Designing a minibinder against a Vibrio GGDEF domain-containing protein

The site on this Vibrio GGDEF domain-containing protein was largely the exposed side of a long helix, where aliphatic and aromatic side chains alternate with charged and polar ones. A binder had to cover the greasy groups without stranding the polar ones away from water. The starting point was a 92-residue minibinder that laid two helices, joined by a loop, against this surface. All structures and binding outcomes described here were computed, and none was measured.

Target sequence: YIDLITAGNDPFKLHALKEFFIQSTFLFLFNLFIYKGLRSIECYWHGIWQTQYEQVEKLERLLEIDELTGCYSRFKGNQLIEQQIQRAQPFTLLYIDLDGFKAVNDEFGHDAGDKVLQITTQRILHLLDDGQFATRIGGDEFILCLPNIEDTKELEQFQSLLHHACSAPIFIHFQNVHIGLSVGMARFPHEGSCSDSLIQHADQMMYLTKRSRT

Starting binder sequence: PSPEETAKIKAALMIELFENKALLEKLKKEFDDDIDKFKKEYAKLAKEKDRPGGHDKLKQLVQDQKEKLLEDLEKIDKRFAAIYEILFLLNQ

The two are predicted to dock like this:
Amino acid sequence: YIDLITAGNDPFKLHALKEFFIQSTFLFLFNLFIYKGLRSIECYWHGIWQTQYEQVEKLERLLEIDELTGCYSRFKGNQLIEQQIQRAQPFTLLYIDLDGFKAVNDEFGHDAGDKVLQITTQRILHLLDDGQFATRIGGDEFILCLPNIEDTKELEQFQSLLHHACSAPIFIHFQNVHIGLSVGMARFPHEGSCSDSLIQHADQMMYLTKRSRT
Amino acid sequence: PSPEETAKIKAALMIELFENKALLEKLKKEFDDDIDKFKKEYAKLAKEKDRPGGHDKLKQLVQDQKEKLLEDLEKIDKRFAAIYEILFLLNQ
Repeated sequence: YIDLITAGNDPFKLHALKEFFIQSTFLFLFNLFIYKGLRSIECYWHGIWQTQYEQVEKLERLLEIDELTGCYSRFKGNQLIEQQIQRAQPFTLLYIDLDGFKAVNDEFGHDAGDKVLQITTQRILHLLDDGQFATRIGGDEFILCLPNIEDTKELEQFQSLLHHACSAPIFIHFQNVHIGLSVGMARFPHEGSCSDSLIQHADQMMYLTKRSRT
Repeated sequence: PSPEETAKIKAALMIELFENKALLEKLKKEFDDDIDKFKKEYAKLAKEKDRPGGHDKLKQLVQDQKEKLLEDLEKIDKRFAAIYEILFLLNQ
């Protein structure tokens, strides 16, 4: 032990010190090799993980848009409504149902019904300003979110425009087809404090409007 | 620990490193099989998305897969952190 400290002029002690440095250098370089090997494996794993995570996120983005109409999906529309509520910004929801849609499907088939949905959606989207959006809930039901309109007279004017734009004939199978709208309304915060209660209120008002036509 | 014991542990870690390549190929296959299973279930549910609760099922499936991937990332990070800690202690 002590002899290594005094090895400067002793050939046997100098040889032992030299062997110690060679051994220590080898162990150091071996440790760097192991460390670099482990880092390489770690980076490989993170690459695999990131590729799969990106694939799952791509599929999630496909859930954001209704593929038939190009409206927002139910999921995305609800998310956007919740964001408006969290910002405490007033807005109006319109719940919309297409009058006569089942009859179109029954008479002209589901491909014709799909065309009615696409054309009606284009007409609805054309009326919307920046920040307003449409969501397809399913079948022939839609929700519009209107952050720029809360005055009663402006809402009545918008609903009149909506009915007028959607009342135009749709040309299907060499015939003009007509559909109507049943519309219900809910205003945040007046008619509800969360997405579910607002949608439920607007749906009820839409249903009452539909029943009053019998 | 002695220099000889340290060298034996480092040799064992080097052997583990090379055998971990085979383990990583096996784990990669498990990751690929899991994502394929997810894609098949997604495709099945996507055909029924307009049925009651169909969108909710797809949303839940996607969220469950994202959580699983994040848990897998955490396990991988903890494994490497533990290995690096052992390597650091061996060089004291």

Each design made one swap in the current lead, initially the starting binder, and was compared with it.

The first design made the swap Leu87Gln near the end of the binder's second helix, where leucine rested against target Ile34. It was predicted to be neutral, so the lead stood. Glutamine lay against target Tyr35 instead, while binder Lys10 and Met14 lost some contacts. This position apparently tolerated a polar side chain.

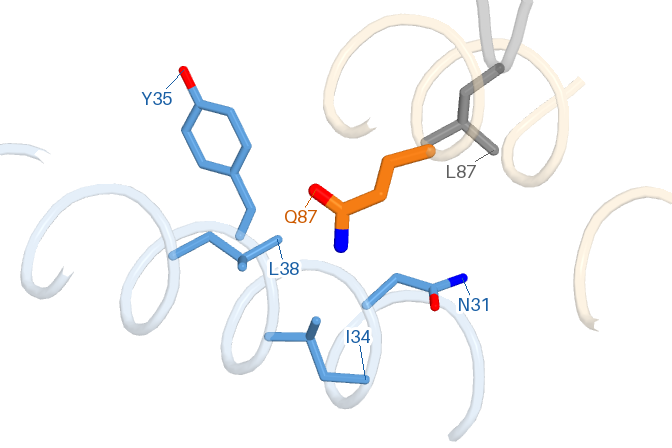
Leu87Gln near target Ile34 and Tyr35, with the old side chain in gray, the new one in orange and target residues in blue. The close-ups each come from a single predicted structure, whose polar contacts are dashed; a bond that most other predictions lack is treated as absent in the text.

Arg51Pro changed a loop residue that had no steady contact with the target. The prediction was beneficial, and this design became the current lead. Proline made no steady contact either, but the backbone of binder Ala46 gained a hydrogen bond to target Arg74. Proline restricts the backbone and may have settled the loop in a useful shape; removing a positive charge may also have helped.

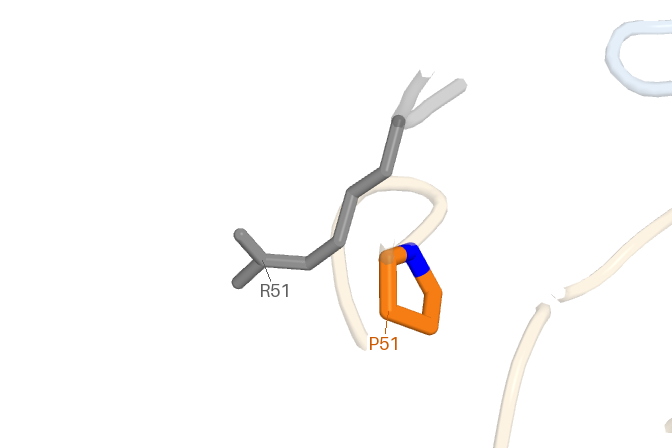
Arg51Pro, with no target residue close enough to be drawn.

Ala46Gln, in the first helix, replaced the residue whose backbone bonded to target Arg74. This swap was predicted to be neutral and was not kept. Glutamine made the same bond, as might be expected of an interaction that uses only the main chain.

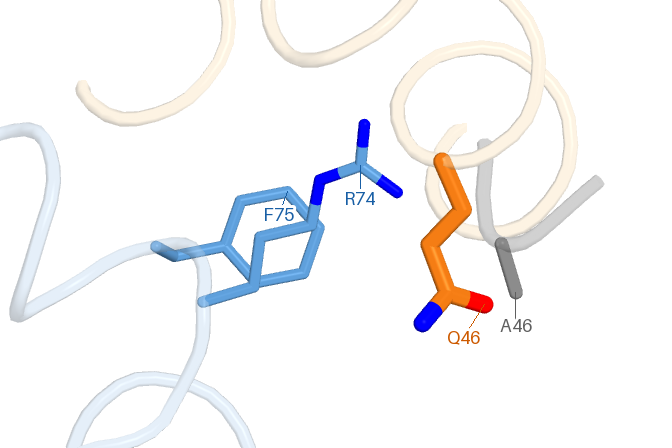
Ala46Gln beside target Arg74 and Phe75.

In the second helix, Phe80Lys replaced a ring that lay against target Ile41 and Glu42. It was predicted to be strongly deleterious, and the binder could no longer be placed with confidence. Although lysine might have paired with the glutamate, a flexible, charged chain was probably a poor substitute for a broad hydrophobic face.

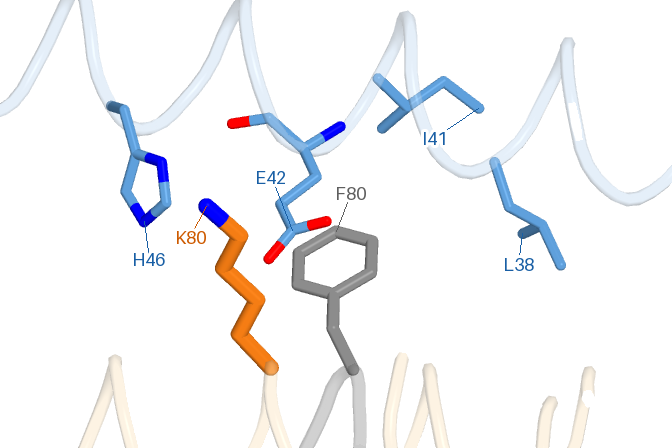
Phe80Lys laid onto the earlier pose, near target Leu38, Ile41 and Glu42.

Back in the loop, Asp50Asn altered a residue that touched target Phe75. The swap was predicted to be beneficial and joined Pro51 in the current lead. Asparagine hydrogen-bonded to target Asn78 and Ser195 and touched Ile199. Binder Lys49 also gained a backbone bond to target Asn78, and binder His55 reached target Lys76 and Gln79. Trading a carboxylate for a similarly sized amide plausibly relieved repulsion from target Asp196 while adding a hydrogen-bond donor.

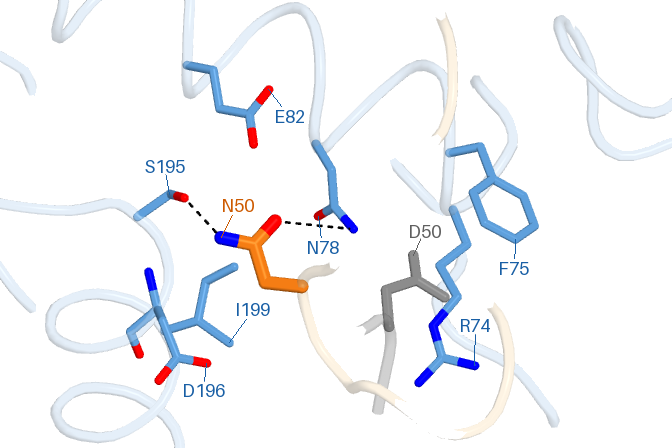
Asp50Asn among target Phe75, Asn78, Ser195, Asp196 and Ile199.

Asn50Gln lengthened the side chain that bonded to target Asn78 and Ser195 by one methylene. The predicted effect was deleterious, so asparagine stayed. Glutamine retained only the contact with target Ile199, and the recent gains at binder Lys49 and His55 disappeared. Neutrality alone was evidently not enough, and the amide seemed to need the shorter reach.

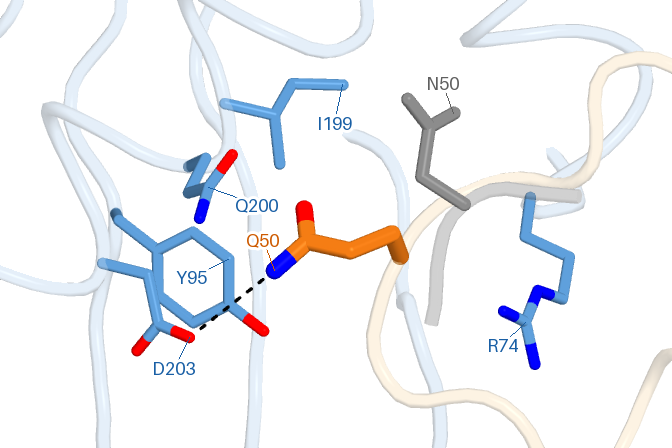
Asn50Gln near target Arg74, Ile199 and Gln200.

His55Tyr came early in the second helix, where histidine touched target Leu63, Phe75, Lys76 and Gln79 and hydrogen-bonded to Glu64 and Gln79. Predicted to be beneficial, it was carried into the current lead. Tyrosine kept those packing partners and both touched and bonded to Glu64, although the Gln79 bond and some loop contacts were lost. The larger ring probably filled this patch better while still offering the glutamate a donor.

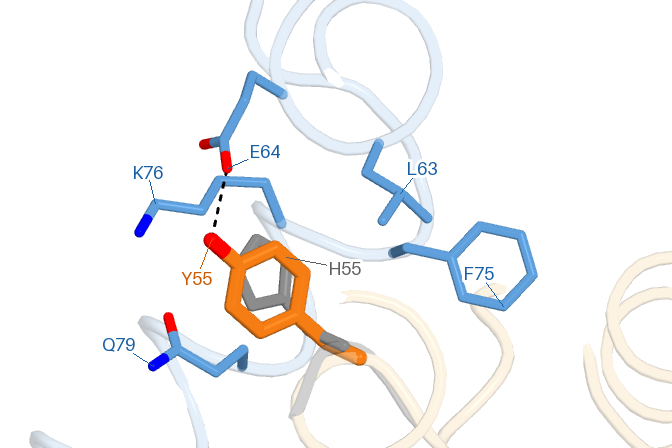
His55Tyr among target Leu63, Glu64, Phe75, Lys76 and Gln79.

Leu69Phe lay midway along the second helix, where leucine fitted among target Trp49, Gln52, Tyr53 and Val56 and made a backbone hydrogen bond to Trp49. A strongly deleterious effect was predicted. The binder moved to a different pose, in which phenylalanine touched only Val56. The rigid ring was likely too bulky for a space that suited leucine.

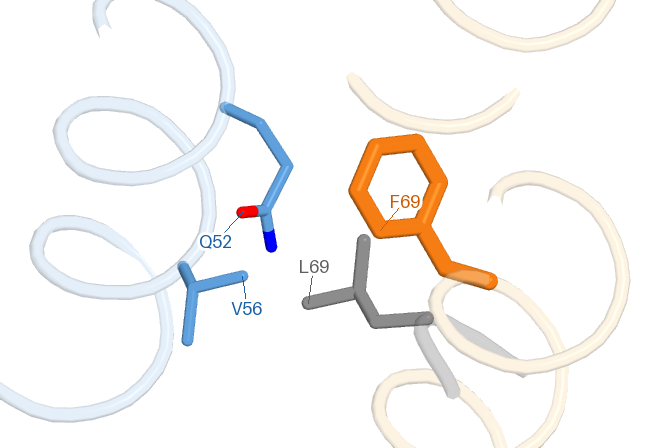
Leu69Phe near target Gln52 and Val56, with the old binder laid onto the new pose.

Ile35Trp enlarged a first-helix residue that only grazed target Gln55, Val56 and Leu59. This design was predicted to be deleterious and was dropped. Tryptophan did settle against target Gln52, Gln55 and Val56, but binder Phe31 shifted toward target Ile48 and Trp49, and binder Tyr42 lost target Phe75. The added bulk seems to have bought local contact at the expense of the neighbors' fit.

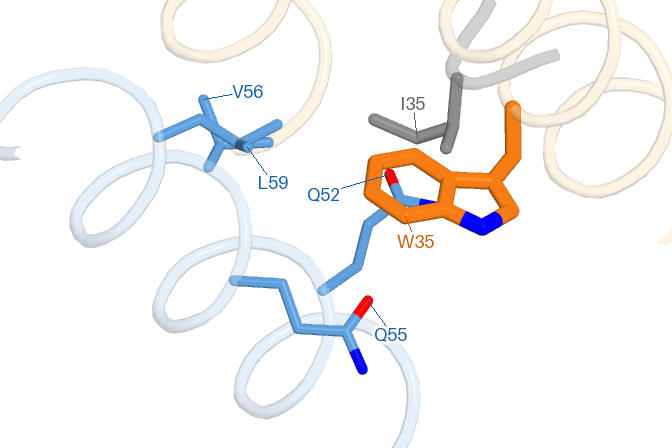
Ile35Trp beside target Gln52, Gln55, Val56 and Leu59.

Tyr55Ser shortened the residue that bonded to target Glu64 and lay against Leu63, Phe75, Lys76 and Gln79. The outcome was predicted to be strongly deleterious, with no reliable bound arrangement. Serine has a hydroxyl too, but presumably could neither reach the glutamate nor fill the space left by the ring.

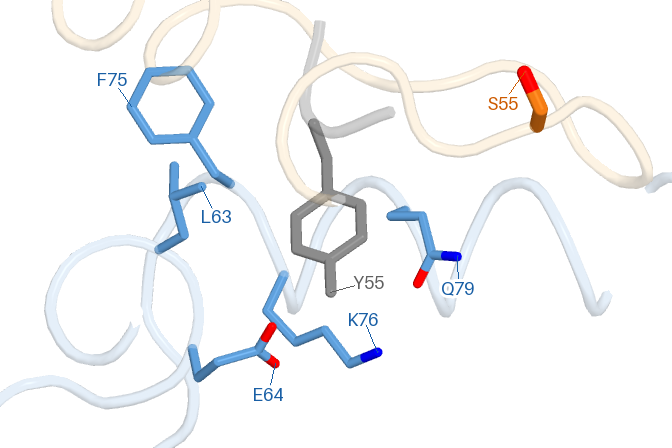
Tyr55Ser laid onto the earlier pose, near target Leu63, Glu64 and Phe75.

One helical turn along, Lys59Leu replaced a lysine that formed salt bridges with target Glu60 and Glu64 and touched Leu63. The swap was predicted to be neutral, leaving the lead unchanged. Leucine kept the Leu63 contact but could form neither bridge. These ion pairs may have contributed little once competition from water was paid for, or hydrophobic packing may have offset their loss.

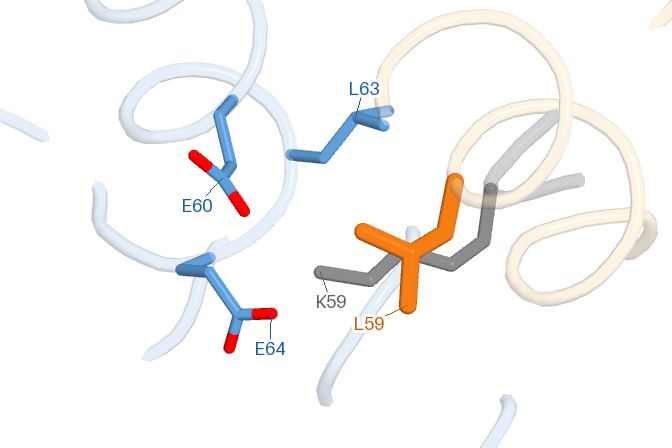
Lys59Leu beside target Glu60, Leu63 and Glu64.

Leu73Phe put a ring where a second-helix leucine leaned on target Trp49. Here too the prediction was neutral, and leucine was retained. Phenylalanine touched both Trp49 and target His46. There appeared to be more room than at binder position 69, but the extra contact brought no evident gain.

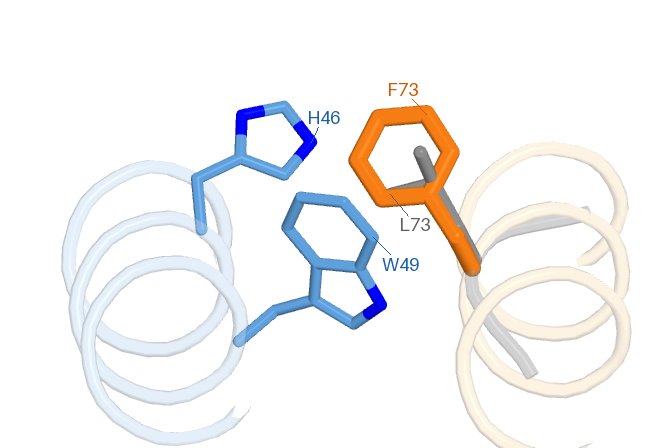
Leu73Phe next to target His46 and Trp49.

Tyr55Phe removed just the hydroxyl from the ring that sat among target Leu63, Phe75, Lys76 and Gln79 and bonded to Glu64. It was predicted to be strongly deleterious. Phenylalanine held on to Leu63 and Phe75 but lost all three polar partners, and new backbone bonds from binder Glu48 and Lys49 to target Arg74 did not compensate. Together with histidine and serine, this suggested that the position needed both a ring and a hydrogen-bonding group.

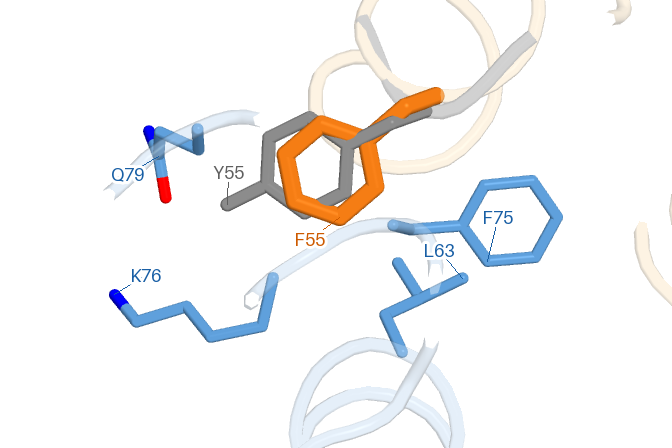
Tyr55Phe near target Leu63, Phe75, Lys76 and Gln79.

Asn50Asp restored the original loop residue in place of an asparagine that, in the current lead, hydrogen-bonded to target Arg74. The reversal was predicted to be strongly deleterious. Aspartate sat close to the like charge of target Asp196, while binder Tyr55 lost its packing against target Glu64 and binder Lys59 its bridge to target Glu60. This supported charge repulsion as the reason asparagine had been favored.

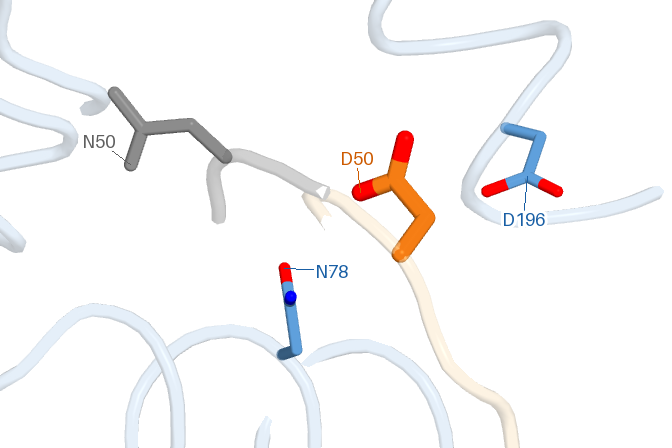
Asn50Asp near target Asn78 and Asp196.

Lys66Met exchanged a second-helix lysine, which touched target Val56 and formed a salt bridge with Glu60, for an uncharged chain of similar shape. The prediction was strongly deleterious, and no dependable pose emerged. Methionine could in principle supply similar packing, so the missing charge was the likelier cause. Unlike binder Lys59, this lysine seemed to be an important partner for Glu60.

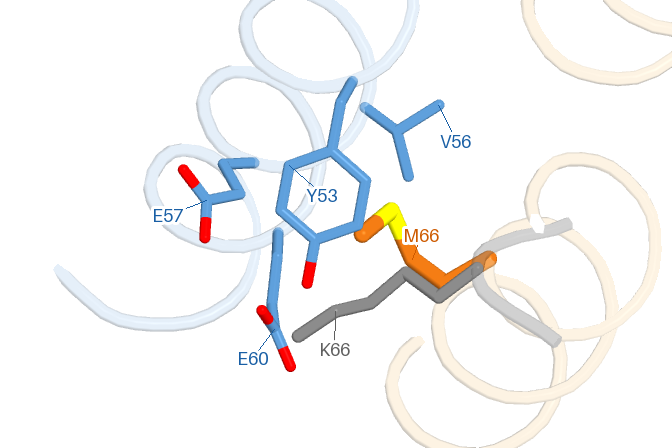
Lys66Met laid onto the earlier pose, near target Tyr53, Val56 and Glu60.

At the binder's C-terminal end, Asn91Leu replaced an amide that touched and hydrogen-bonded to target Asn31. This swap was predicted to be deleterious. Leucine lay against Asn31 and target Phe28 but could not make the side-chain bond. The added hydrophobic contact apparently did not repay the loss of a polar partner.

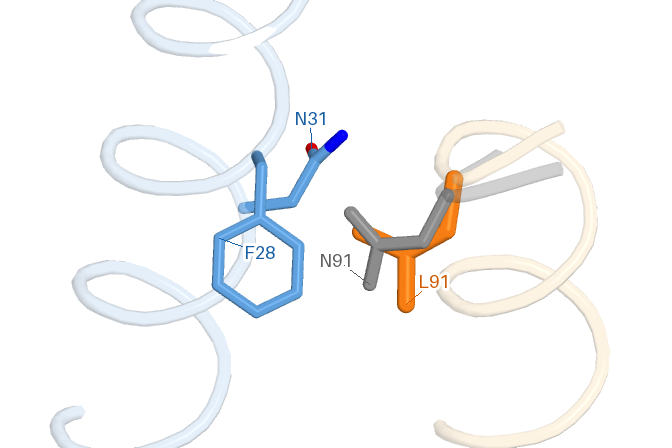
Asn91Leu beside target Phe28 and Asn31.

Tyr42Gly removed a first-helix side chain that covered target Leu63 and Phe75. It was predicted to be strongly deleterious, and the complex had no convincing arrangement. Glycine both removes packing surface and tends to destabilize helices, and either effect could have been responsible.

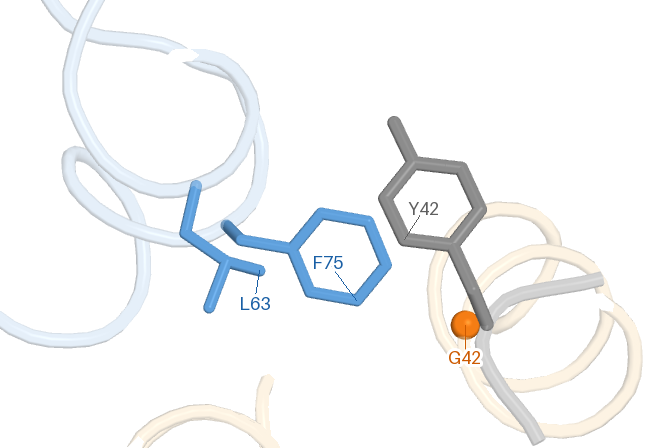
Tyr42Gly laid onto the earlier pose, near target Leu63 and Phe75.

The best design overall was the seventh, which carried Asp50Asn, Arg51Pro and His55Tyr. It was predicted to be a large improvement on the starting binder, with a confidently modelled interface. In that model, binder Pro51 now lay against target Arg74, Asn78, Ile137 and Ile199.

Final binder sequence: PSPEETAKIKAALMIELFENKALLEKLKKEFDDDIDKFKKEYAKLAKEKNPPGGYDKLKQLVQDQKEKLLEDLEKIDKRFAAIYEILFLLNQ

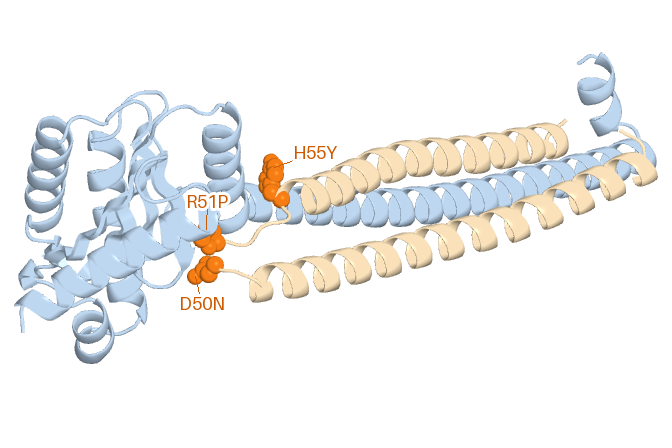
The final complex, with the target in pale blue, the binder in pale orange and side chains that differ from the start as orange spheres.

Along the target's long helix, the predictions favored a well-fitted hydrophobic core with specific polar partners. On the binder, that meant leucine at 69 against target Trp49 and Tyr53, phenylalanine at 80 against target Ile41 and Glu42, lysine at 66 for target Glu60, and asparagine at 91 for target Asn31. Around target Leu63 and Phe75, they favored keeping binder Tyr42 and placing a hydrogen-bonding ring at 55, best of all tyrosine, to reach target Glu64. In the binder's loop, they favored proline at 51 and a short, neutral amide at 50.

Binder positions 46, 59, 73 and 87 each tolerated the one alternative tried. The changes that the predictions advised against were a negative charge near target Asp196, a longer amide at binder position 50, extra bulk at 35 or 69, loss of the ring at 42, 55 or 80, and purely hydrophobic replacements at 55, 66 or 91.